Computed mutations in a nanobody against a PH domain-containing protein

The target is a PH domain-containing protein from Thermoactinomycetaceae.

Target sequence: MPYSDFIRVKRMEGELLLSQKRNRLGCTLTTRELIFQKPHTSYQVMLSDTLGILPFQLNPTGSMQRWDETGITSPFTQNYYRISASRIFIINRNGRFEREATDLLIPLSDRFIHHLQQHTDLVSIPTS

Starting nanobody, numbered sequentially along the chain: EVQLVESGGGLVQAGGSLRLSCVASGIIHVEINMAWYRQPPGNERDWVATIKDDSTKYADSVKGRFTVSRDNAKNTLYLQMNSLEPEDTATYYCWDKLLGIWGQGTLVTVSS

The two are predicted to dock like this:
């Protein structure tokens, strides 16, 4: 019998605002938390520990030309964000682990960002 | 602010093993797209192995001998190198495709 390879986050707080799953990545926003889930690992960030959320421009030209022959390409249609947090929790089968003063790099849908903008003042989108 | 730092290189006899580490600081990737490259002395940088989330891919010259893996909780990428040959002598670099950055490299020397 196959086991689920996703790790549940058992201490979710607040009311659910949006939950999306795409490409084996789950993104959940509650009134108190951000939760990101992938196979074998989940990431939990309290909104109160979140310092800011900024668009992040991928650097697809940062690879050396001959080193990019692996066929691995960045998805230019995904919008990536850098989430700055004073602490995050990483959850796997071995337990729940705190990381301090760290940032997360994650793709977020426009719908997810709009919900963040409606319920928080954490998202900053540069106008220039 | 964001850095990749490789470690674990050194001198090893042919047939030996080493495990390289690449630690990312300042940022945690929820989605992983990272690779190992190597640059033999006097030569160009060659692709060794790639990890994209749960998928791995290897250059033919290392297949069956090298294993790439990741510990997401430690934000660390590994390269386990077994059955090392003198031709594996190179500076090994960690590459982050999303950030477009390289580590500083760690030297592996395999003596006959």
């Amino acid at each position: 019998m196959p086991y689920s390879d996703f790790i549940r986050v058992k201490r979710m707080e607040g009311e659910l605002l949006l939950s999306q799953k795409r490409n084996r990545l789950g993104c959940t926003l509650t009134t108190r938390e951000l939760i990101f889930q992938k196979p074998h690992t989940s990431y939990q960030v309290m909104l109160s520990d979140t310092l800011g959320i900024l668009p992040f421009q991928l650097n697809p030209t940062g690879s050396m030309q001959r080193w990019d022959e692996t066929g691995i390409t960045s998805p230019f249609t995904q919008n990536y964000y850098r989430i700055s947090a004073s602490r995050i929790f990483i959850i796997n089968r071995n337990g729940r682990f705190e990381r301090e003063a760290t940032d997360l790099l994650i793709p977020l849908s426009d719908r997810f960002i709009h919900h963040l903008q409606q319920h928080t003042d954490l998202v900053s989108i540069p106008t220039s | 602010e964001v850095q990749l730092v490789e470690s674990g290189g050194g001198l090893v006899q042919a047939g030996g093993s080493l495990r390289l580490s690449c630690v990312a600081s300042g940022i945690i990737h929820v989605e992983i797209n990272m690779a190992w490259y190597r640059q033999p002395p006097g030569n160009e940088r060659d692709w060794v192995a790639t990890i994209k989330d749960d998928s791995t891919k290897y250059a033919d010259s290392v297949k069956g001998r090298f294993t790439v893996s990741r510990d997401n909780a430690k934000n660390t990428l590994y390269l386990q190198m077994n059955s090392l040959e003198p031709e594996d002598t190179a500076t090994y670099y960690c590459w982050d495709k999303l950030l477009g950055i390289w580590g500083q490299g760690t030297l592996v020397t395999v003596s006959s």

Both the structures and the changes in binding described here come from a computational model that scores predicted interfaces; nothing was measured.

The first mutant carried T50L + K52E, both in CDR2 of the binder. T50 had only grazed the target's T70 and I72, while K52 had packed against I72. Per the predictions, T50L + K52E appeared to boost binding, and the pair was carried into the template. L50 now packed against the target's W67 and I72, whereas E52 found no lasting contact. A greasy leucine probably suits those two hydrophobic neighbors better than threonine, but the mutations came together, so neither can claim the gain.

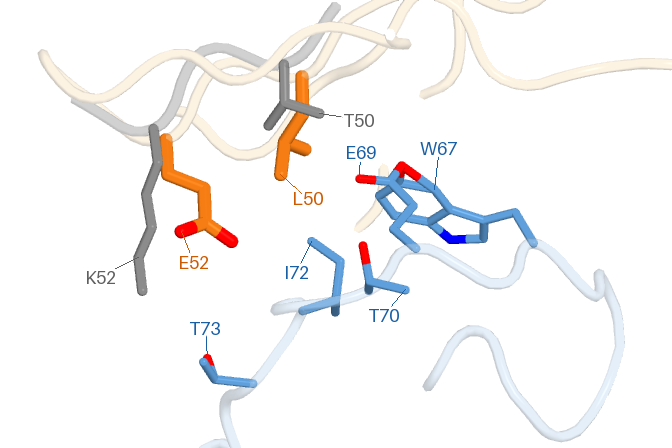
T50L + K52E in close-up, with the old side chains in gray, the new ones in orange and the target's W67, E69, T70, I72 and T73 in blue. These views use one predicted model apiece and draw its polar contacts as dashes; the text follows the consensus of the predictions, so the two can differ.

Next came K97R, in CDR3. In the template, K97 packed against the target's F76. Bearing the K97R substitution, the binder was predicted to bind the target more strongly, and R97 became part of the template. The arginine packed on the target's D68, T73 and F76, formed a salt bridge with D68 and hydrogen-bonded to the backbone of S74. Lysine is also positively charged, so the gain probably reflects arginine's larger, flatter head group, which can pack and hydrogen-bond at once.

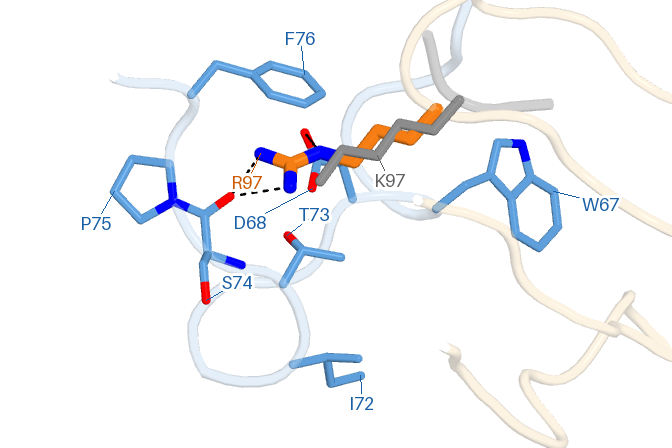
K97R in close-up, with the target's W67, D68, I72, T73, S74, P75 and F76.

I27H altered CDR1, where I27 packed on the target's R82, D103 and L105. Taken alone, the I27H variant was predicted to bind the target far less tightly than the template, which stayed as it was. H27 still touched R82 and D103 but lost L105, and some CDR2 contacts around the target's I72, T73 and S74 disappeared too. A polar ring is likely a poor substitute for an aliphatic side chain beside that leucine.

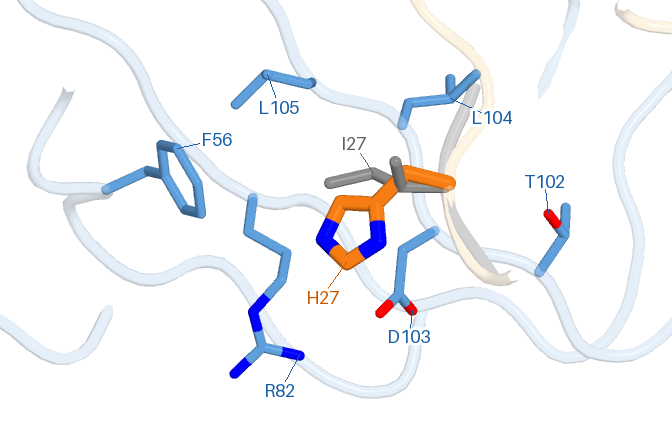
I27H in close-up, with the target's F56, R82, T102, D103, L104 and L105.

In D53S, the mutation removed a CDR2 aspartate that formed a salt bridge with the target's K38. The complex between the target and the D53S variant was predicted to bind about as tightly as the template, and the mutation was not kept. S53 made no lasting contact, and I28 no longer packed on the target's R99. The lost salt bridge was apparently worth little overall, perhaps because pairing exposed charges also means stripping water from them.

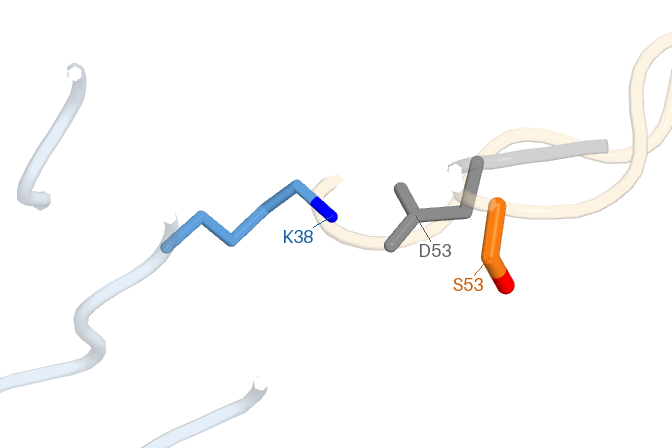
D53S in close-up, with the target's K38.

I27N returned to the CDR1 isoleucine that packed on the target's R82, D103 and L105, this time placing a small polar amide there. Grafting I27N onto the template was predicted to loosen its grip on the target severely, so I27 was retained. The model could not place this mutant reliably against the target, so its contacts cannot be read. The result nonetheless fits the idea that position 27 needs a hydrophobic side chain.

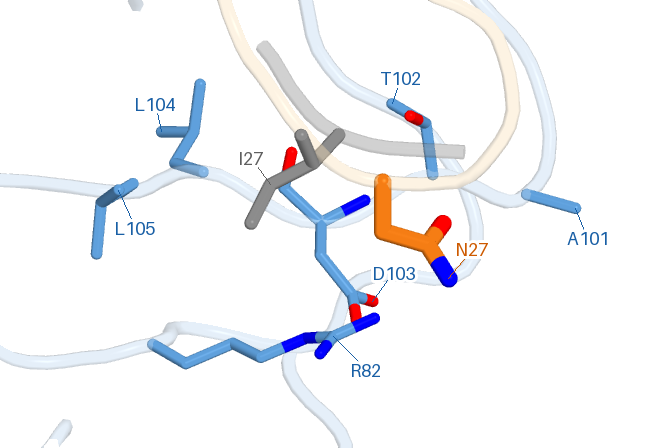
I27N in close-up, laid onto the earlier design's pose, with the target's R82, A101, T102, D103, L104 and L105.

D53P put a rigid, uncharged proline in place of the CDR2 aspartate, again removing its salt bridge with the target's K38. With D53P in place, the binder was predicted to roughly match the template, which did not change. P53 had no lasting contact of its own. H29 now packed on the target's L105, while I28 lost R99. Like serine at this site, proline suggests that the bridge to K38 is dispensable.

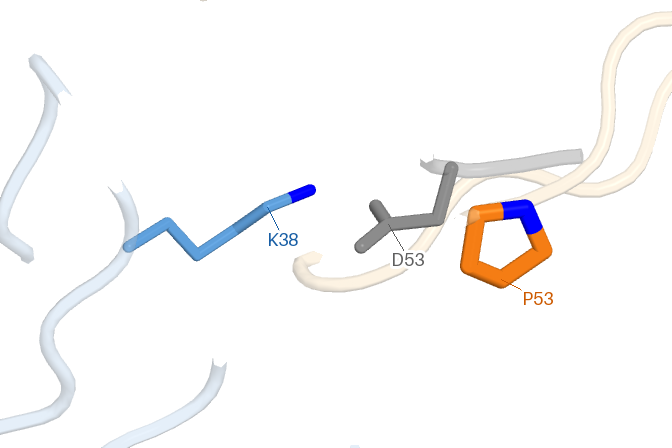
D53P in close-up, with the target's K38.

E52D kept the negative charge in CDR2 but shortened the side chain. In the current template, E52 packed on the target's T73 and S74 and hydrogen-bonded to S74, through both its side chain and its backbone. Per the predictions, E52D appeared to compromise binding, and E52 stayed. D52 merely grazed the target's I72, and the S74 hydrogen bonds were gone. The shorter acid probably could not reach as far, so charge alone was not enough.

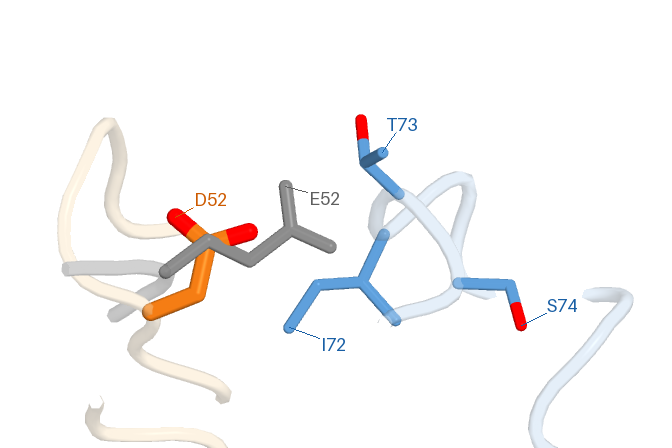
E52D in close-up, with the target's I72, T73 and S74.

W95Y exchanged one CDR3 aromatic for another. W95 packed against the target's W67, D68 and T73. Bearing the W95Y substitution, the binder was predicted to bind the target less strongly, so the tryptophan stayed in the template. Y95 hydrogen-bonded to the backbone of the target's G62 and S63 but gave up all three packing contacts. The new polar contacts probably did not repay the loss of tryptophan's larger surface.

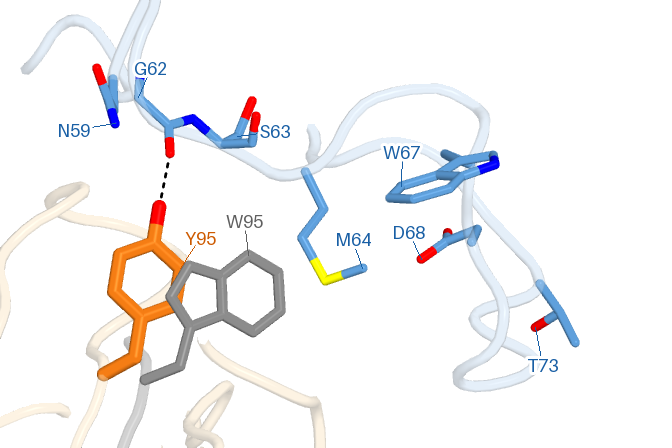
W95Y in close-up, with the target's N59, G62, S63, M64, W67, D68 and T73.

The next mutant paired L50V in CDR2 with G100R in CDR3. L50 packed on the target's I72 and T73, while G100 lightly touched S63. The L50V + G100R variant was predicted to bind the target less tightly than the template, and neither mutation was kept. V50 packed on T70 and I72, and R100 packed on P60, but E52 lost its hydrogen bond to the backbone of S74. Valine is smaller and arginine much bulkier than the residue it replaced, and the pair cannot show which mattered more.

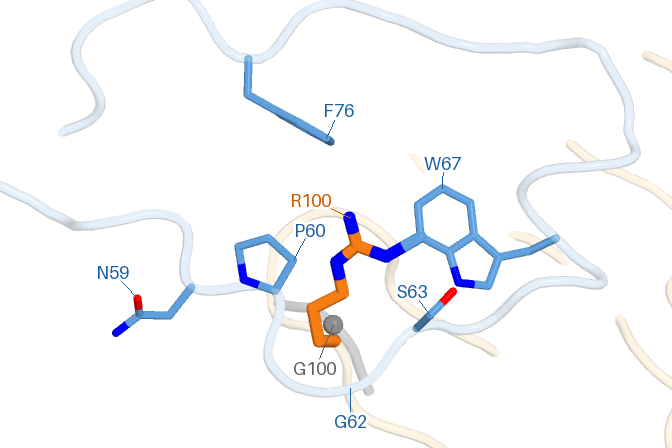
G100R in close-up, with the target's N59, P60, G62, S63, W67 and F76.

E52K reversed the charge at the CDR2 position that packed on the target's T73 and S74 and hydrogen-bonded to S74. The complex between the target and the E52K variant was predicted to bind far less tightly than the template, and E52 was kept. K52 only brushed the target's I72, and L50 lost its packing on T73. Position 52 seems to favor an acid over a base, and the glutamate contacts with S74 were lost here as well.

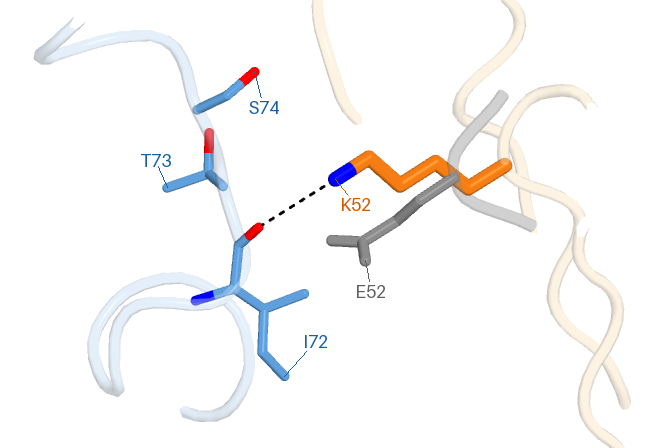
E52K in close-up, with the target's I72, T73 and S74.

G100N gave the CDR3 glycine, which lightly touched the target's S63, a small polar side chain. Grafting G100N onto the template was predicted to loosen its grip on the target, so the glycine remained. N100 made only slight contact with the target's N59 and T61, while L50 lost T73 and E52 lost its hydrogen bond to the backbone of S74. The added side chain may have disturbed its surroundings without earning a firm contact of its own.

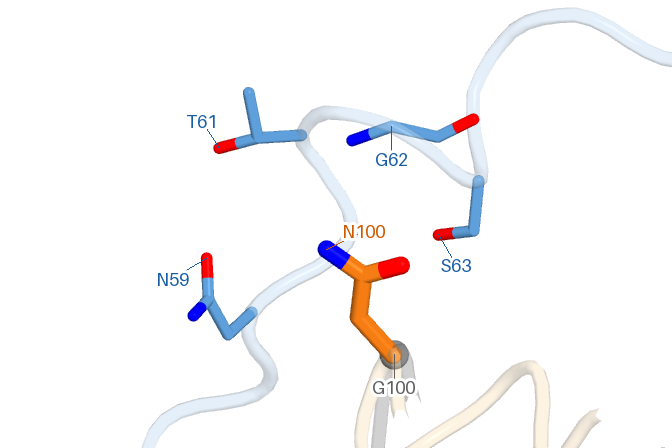
G100N in close-up, with the target's N59, T61, G62 and S63.

R97K + L98N changed two neighbors in CDR3. R97 packed on the target's D68, T73 and F76, with a salt bridge to D68 and a hydrogen bond to the backbone of S74; L98 packed on L58, F76, Y80 and L105. With R97K + L98N in place, the binder was predicted to fall far short of the template, which was left alone. K97 packed only on I72, and N98 kept only L58 and L105. Polar asparagine is a likely handicap in that greasy setting, though the two effects cannot be separated.

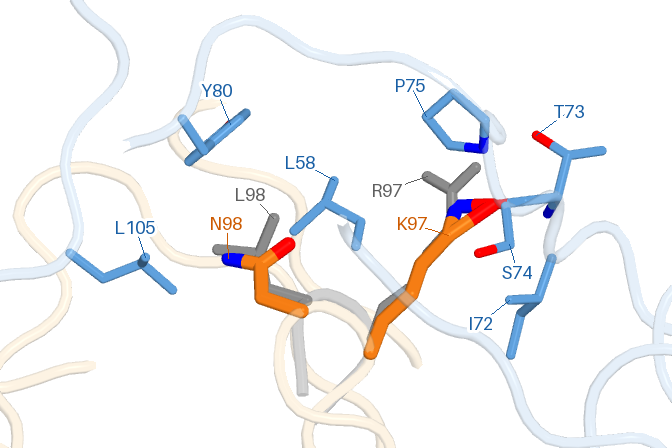
R97K + L98N in close-up, with the target's L58, I72, T73, S74, P75, Y80 and L105.

R97A + I101V, also in CDR3, cut back the same arginine, with its contacts to the target's D68, T73, F76 and S74, and trimmed I101, which had no lasting contact. Per the predictions, R97A + I101V appeared to compromise binding, and both original residues stayed. Neither new residue made a steady contact, and the binder's whole pose shifted. Losing arginine's charge and reach is a plausible cause, but the double change leaves it unproven.

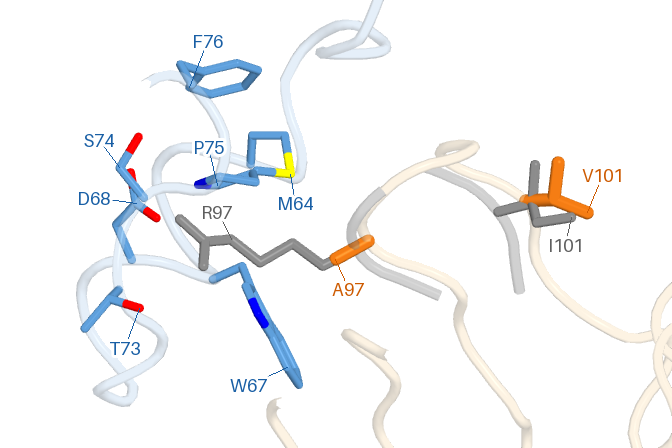
R97A + I101V in close-up, with the target's M64, W67, D68, T73, S74, P75 and F76.

L50W put a large aromatic in CDR2, where L50 packed on the target's I72 and T73. Bearing the L50W substitution, the binder was predicted to bind the target less strongly, so L50 was retained. W50 packed on W67 and I72, yet R45 and W95 both lost their packing on W67. The bulky ring may have crowded out its neighbors.

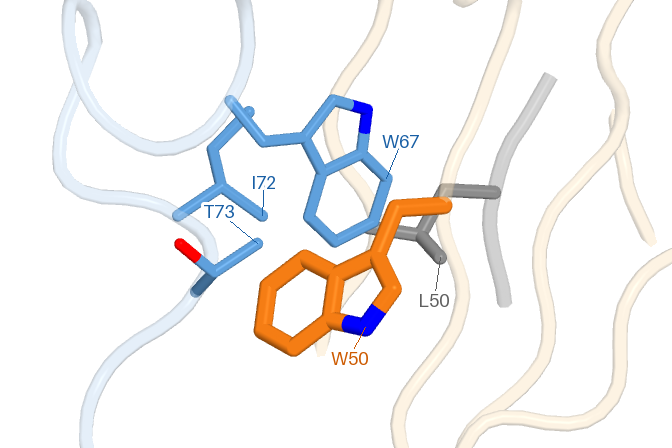
L50W in close-up, with the target's W67, I72 and T73.

I28D introduced a charge into CDR1. I28 packed on the target's Y43, R99, T102 and L104, and its backbone hydrogen-bonded to that of D103 and L105. Taken alone, the I28D variant was predicted to bind the target far less tightly than the template, which kept its isoleucine. D28 gained a salt bridge with R99 and a hydrogen bond to T102, and the backbone bonds survived. Those polar gains probably could not offset the lost hydrophobic packing.

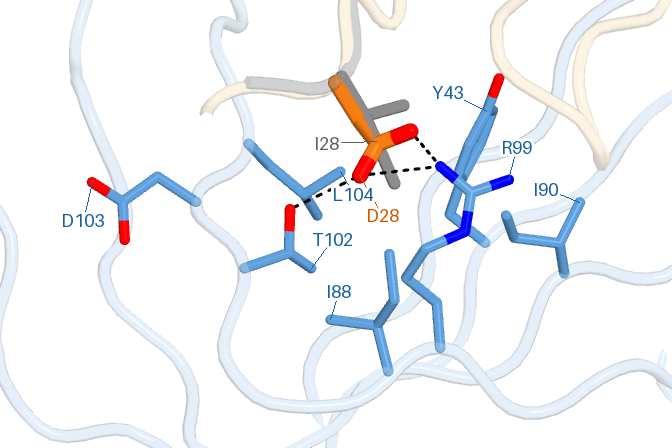
I28D in close-up, with the target's Y43, I88, I90, R99, T102, D103 and L104.

H29E changed a CDR1 histidine that only skimmed the target's Y43 and L105. The complex between the target and the H29E variant was predicted to bind more tightly than the template, and E29 was carried forward. E29 packed on L105, E31 regained a hydrogen bond to the target's Y80, and L50 packed on W67, while V30, R45 and W47 each lost a contact. This mixed picture does not clearly explain the gain.

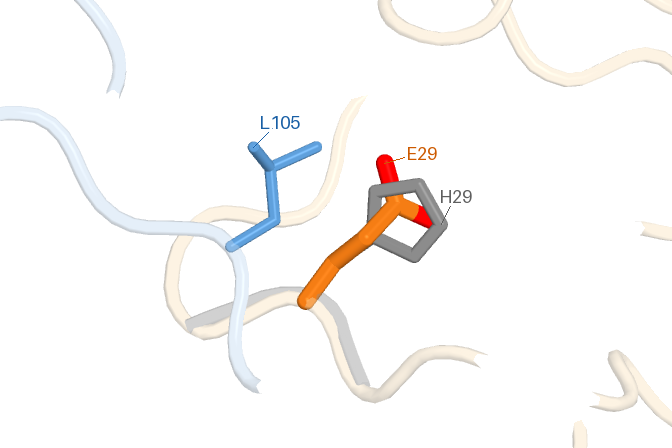
H29E in close-up, with the target's L105.

N33V + L98F paired a CDR1 mutation with one in CDR3. N33 lightly touched the target's W67 and F76, and L98 packed on L58, F76, Y80 and L105. Grafting N33V + L98F onto the template was predicted to loosen its grip on the target, and neither mutation was adopted. V33 only grazed I72, and F98 kept its other partners but lost L105. Phenylalanine's different shape may fit less well there, although N33V could share the blame.

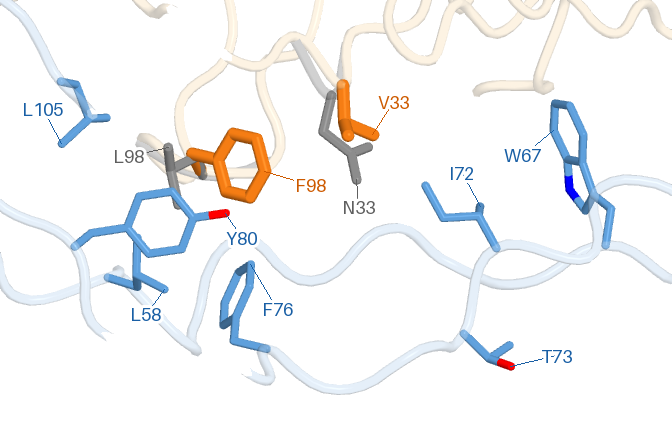
N33V + L98F in close-up, with the target's L58, W67, I72, T73, F76, Y80 and L105.

E29Y replaced the new CDR1 glutamate, which packed on the target's L105, with a neutral aromatic. With E29Y in place, the binder was predicted to underperform the template by a wide margin, and E29 stayed. Y29 still packed on L105, but V30 lost its backbone hydrogen bond to K38, and E31 lost its bond to Y80. The larger ring may have disturbed the neighboring CDR1 residues.

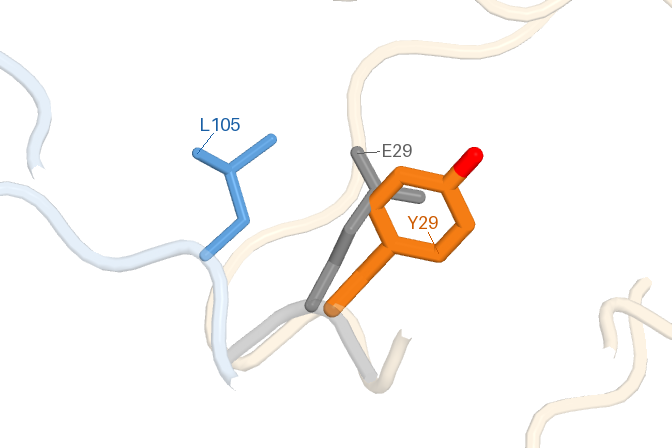
E29Y in close-up, with the target's L105.

The best design overall was therefore the H29E mutant, carrying T50L + K52E + K97R + H29E and predicted to bind far more strongly than the starting nanobody.

Final nanobody: EVQLVESGGGLVQAGGSLRLSCVASGIIEVEINMAWYRQPPGNERDWVALIEDDSTKYADSVKGRFTVSRDNAKNTLYLQMNSLEPEDTATYYCWDRLLGIWGQGTLVTVSS

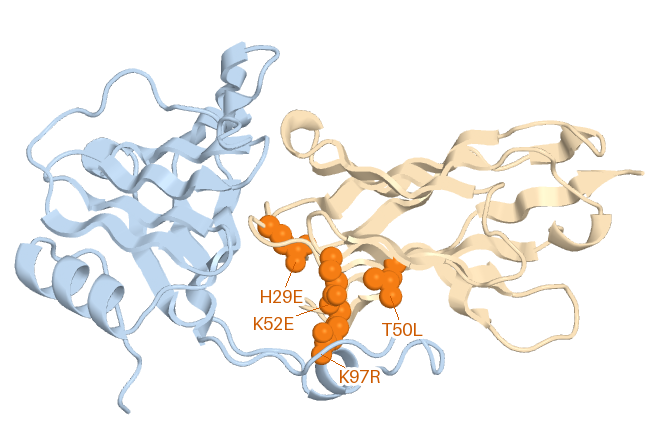
The whole final complex, with the target in pale blue, the binder in pale orange and the side chains that differ from the start as orange spheres.

For this target, the predictions favor a CDR1 that presents aliphatic side chains at 27 and 28, against the stretch from R99 to L105. Polar or charged replacements there were costly, even when they formed new polar contacts. At 29, glutamate was favored over histidine and tyrosine, for reasons the contacts leave unclear.

In CDR2, leucine looks best at 50: tryptophan fared worse alone, and valine did so alongside another mutation. Position 52 favors glutamate, with both its length and its charge, over aspartate or lysine, although its contacts with S74 do not appear in the final model. Position 53 is tolerant, so its salt bridge with K38 need not be protected at all costs.

In CDR3, the predictions favor tryptophan at 95 for broad packing on W67 and arginine at 97 for reaching the F76 and S74 region. Leucine at 98 fits the pocket of L58, F76, Y80 and L105, though its replacements were tried only in pairs. Glycine at 100 is best left without a side chain. What to avoid, above all, is trading hydrophobic packing for a new polar contact, or adding bulk that dislodges neighboring residues.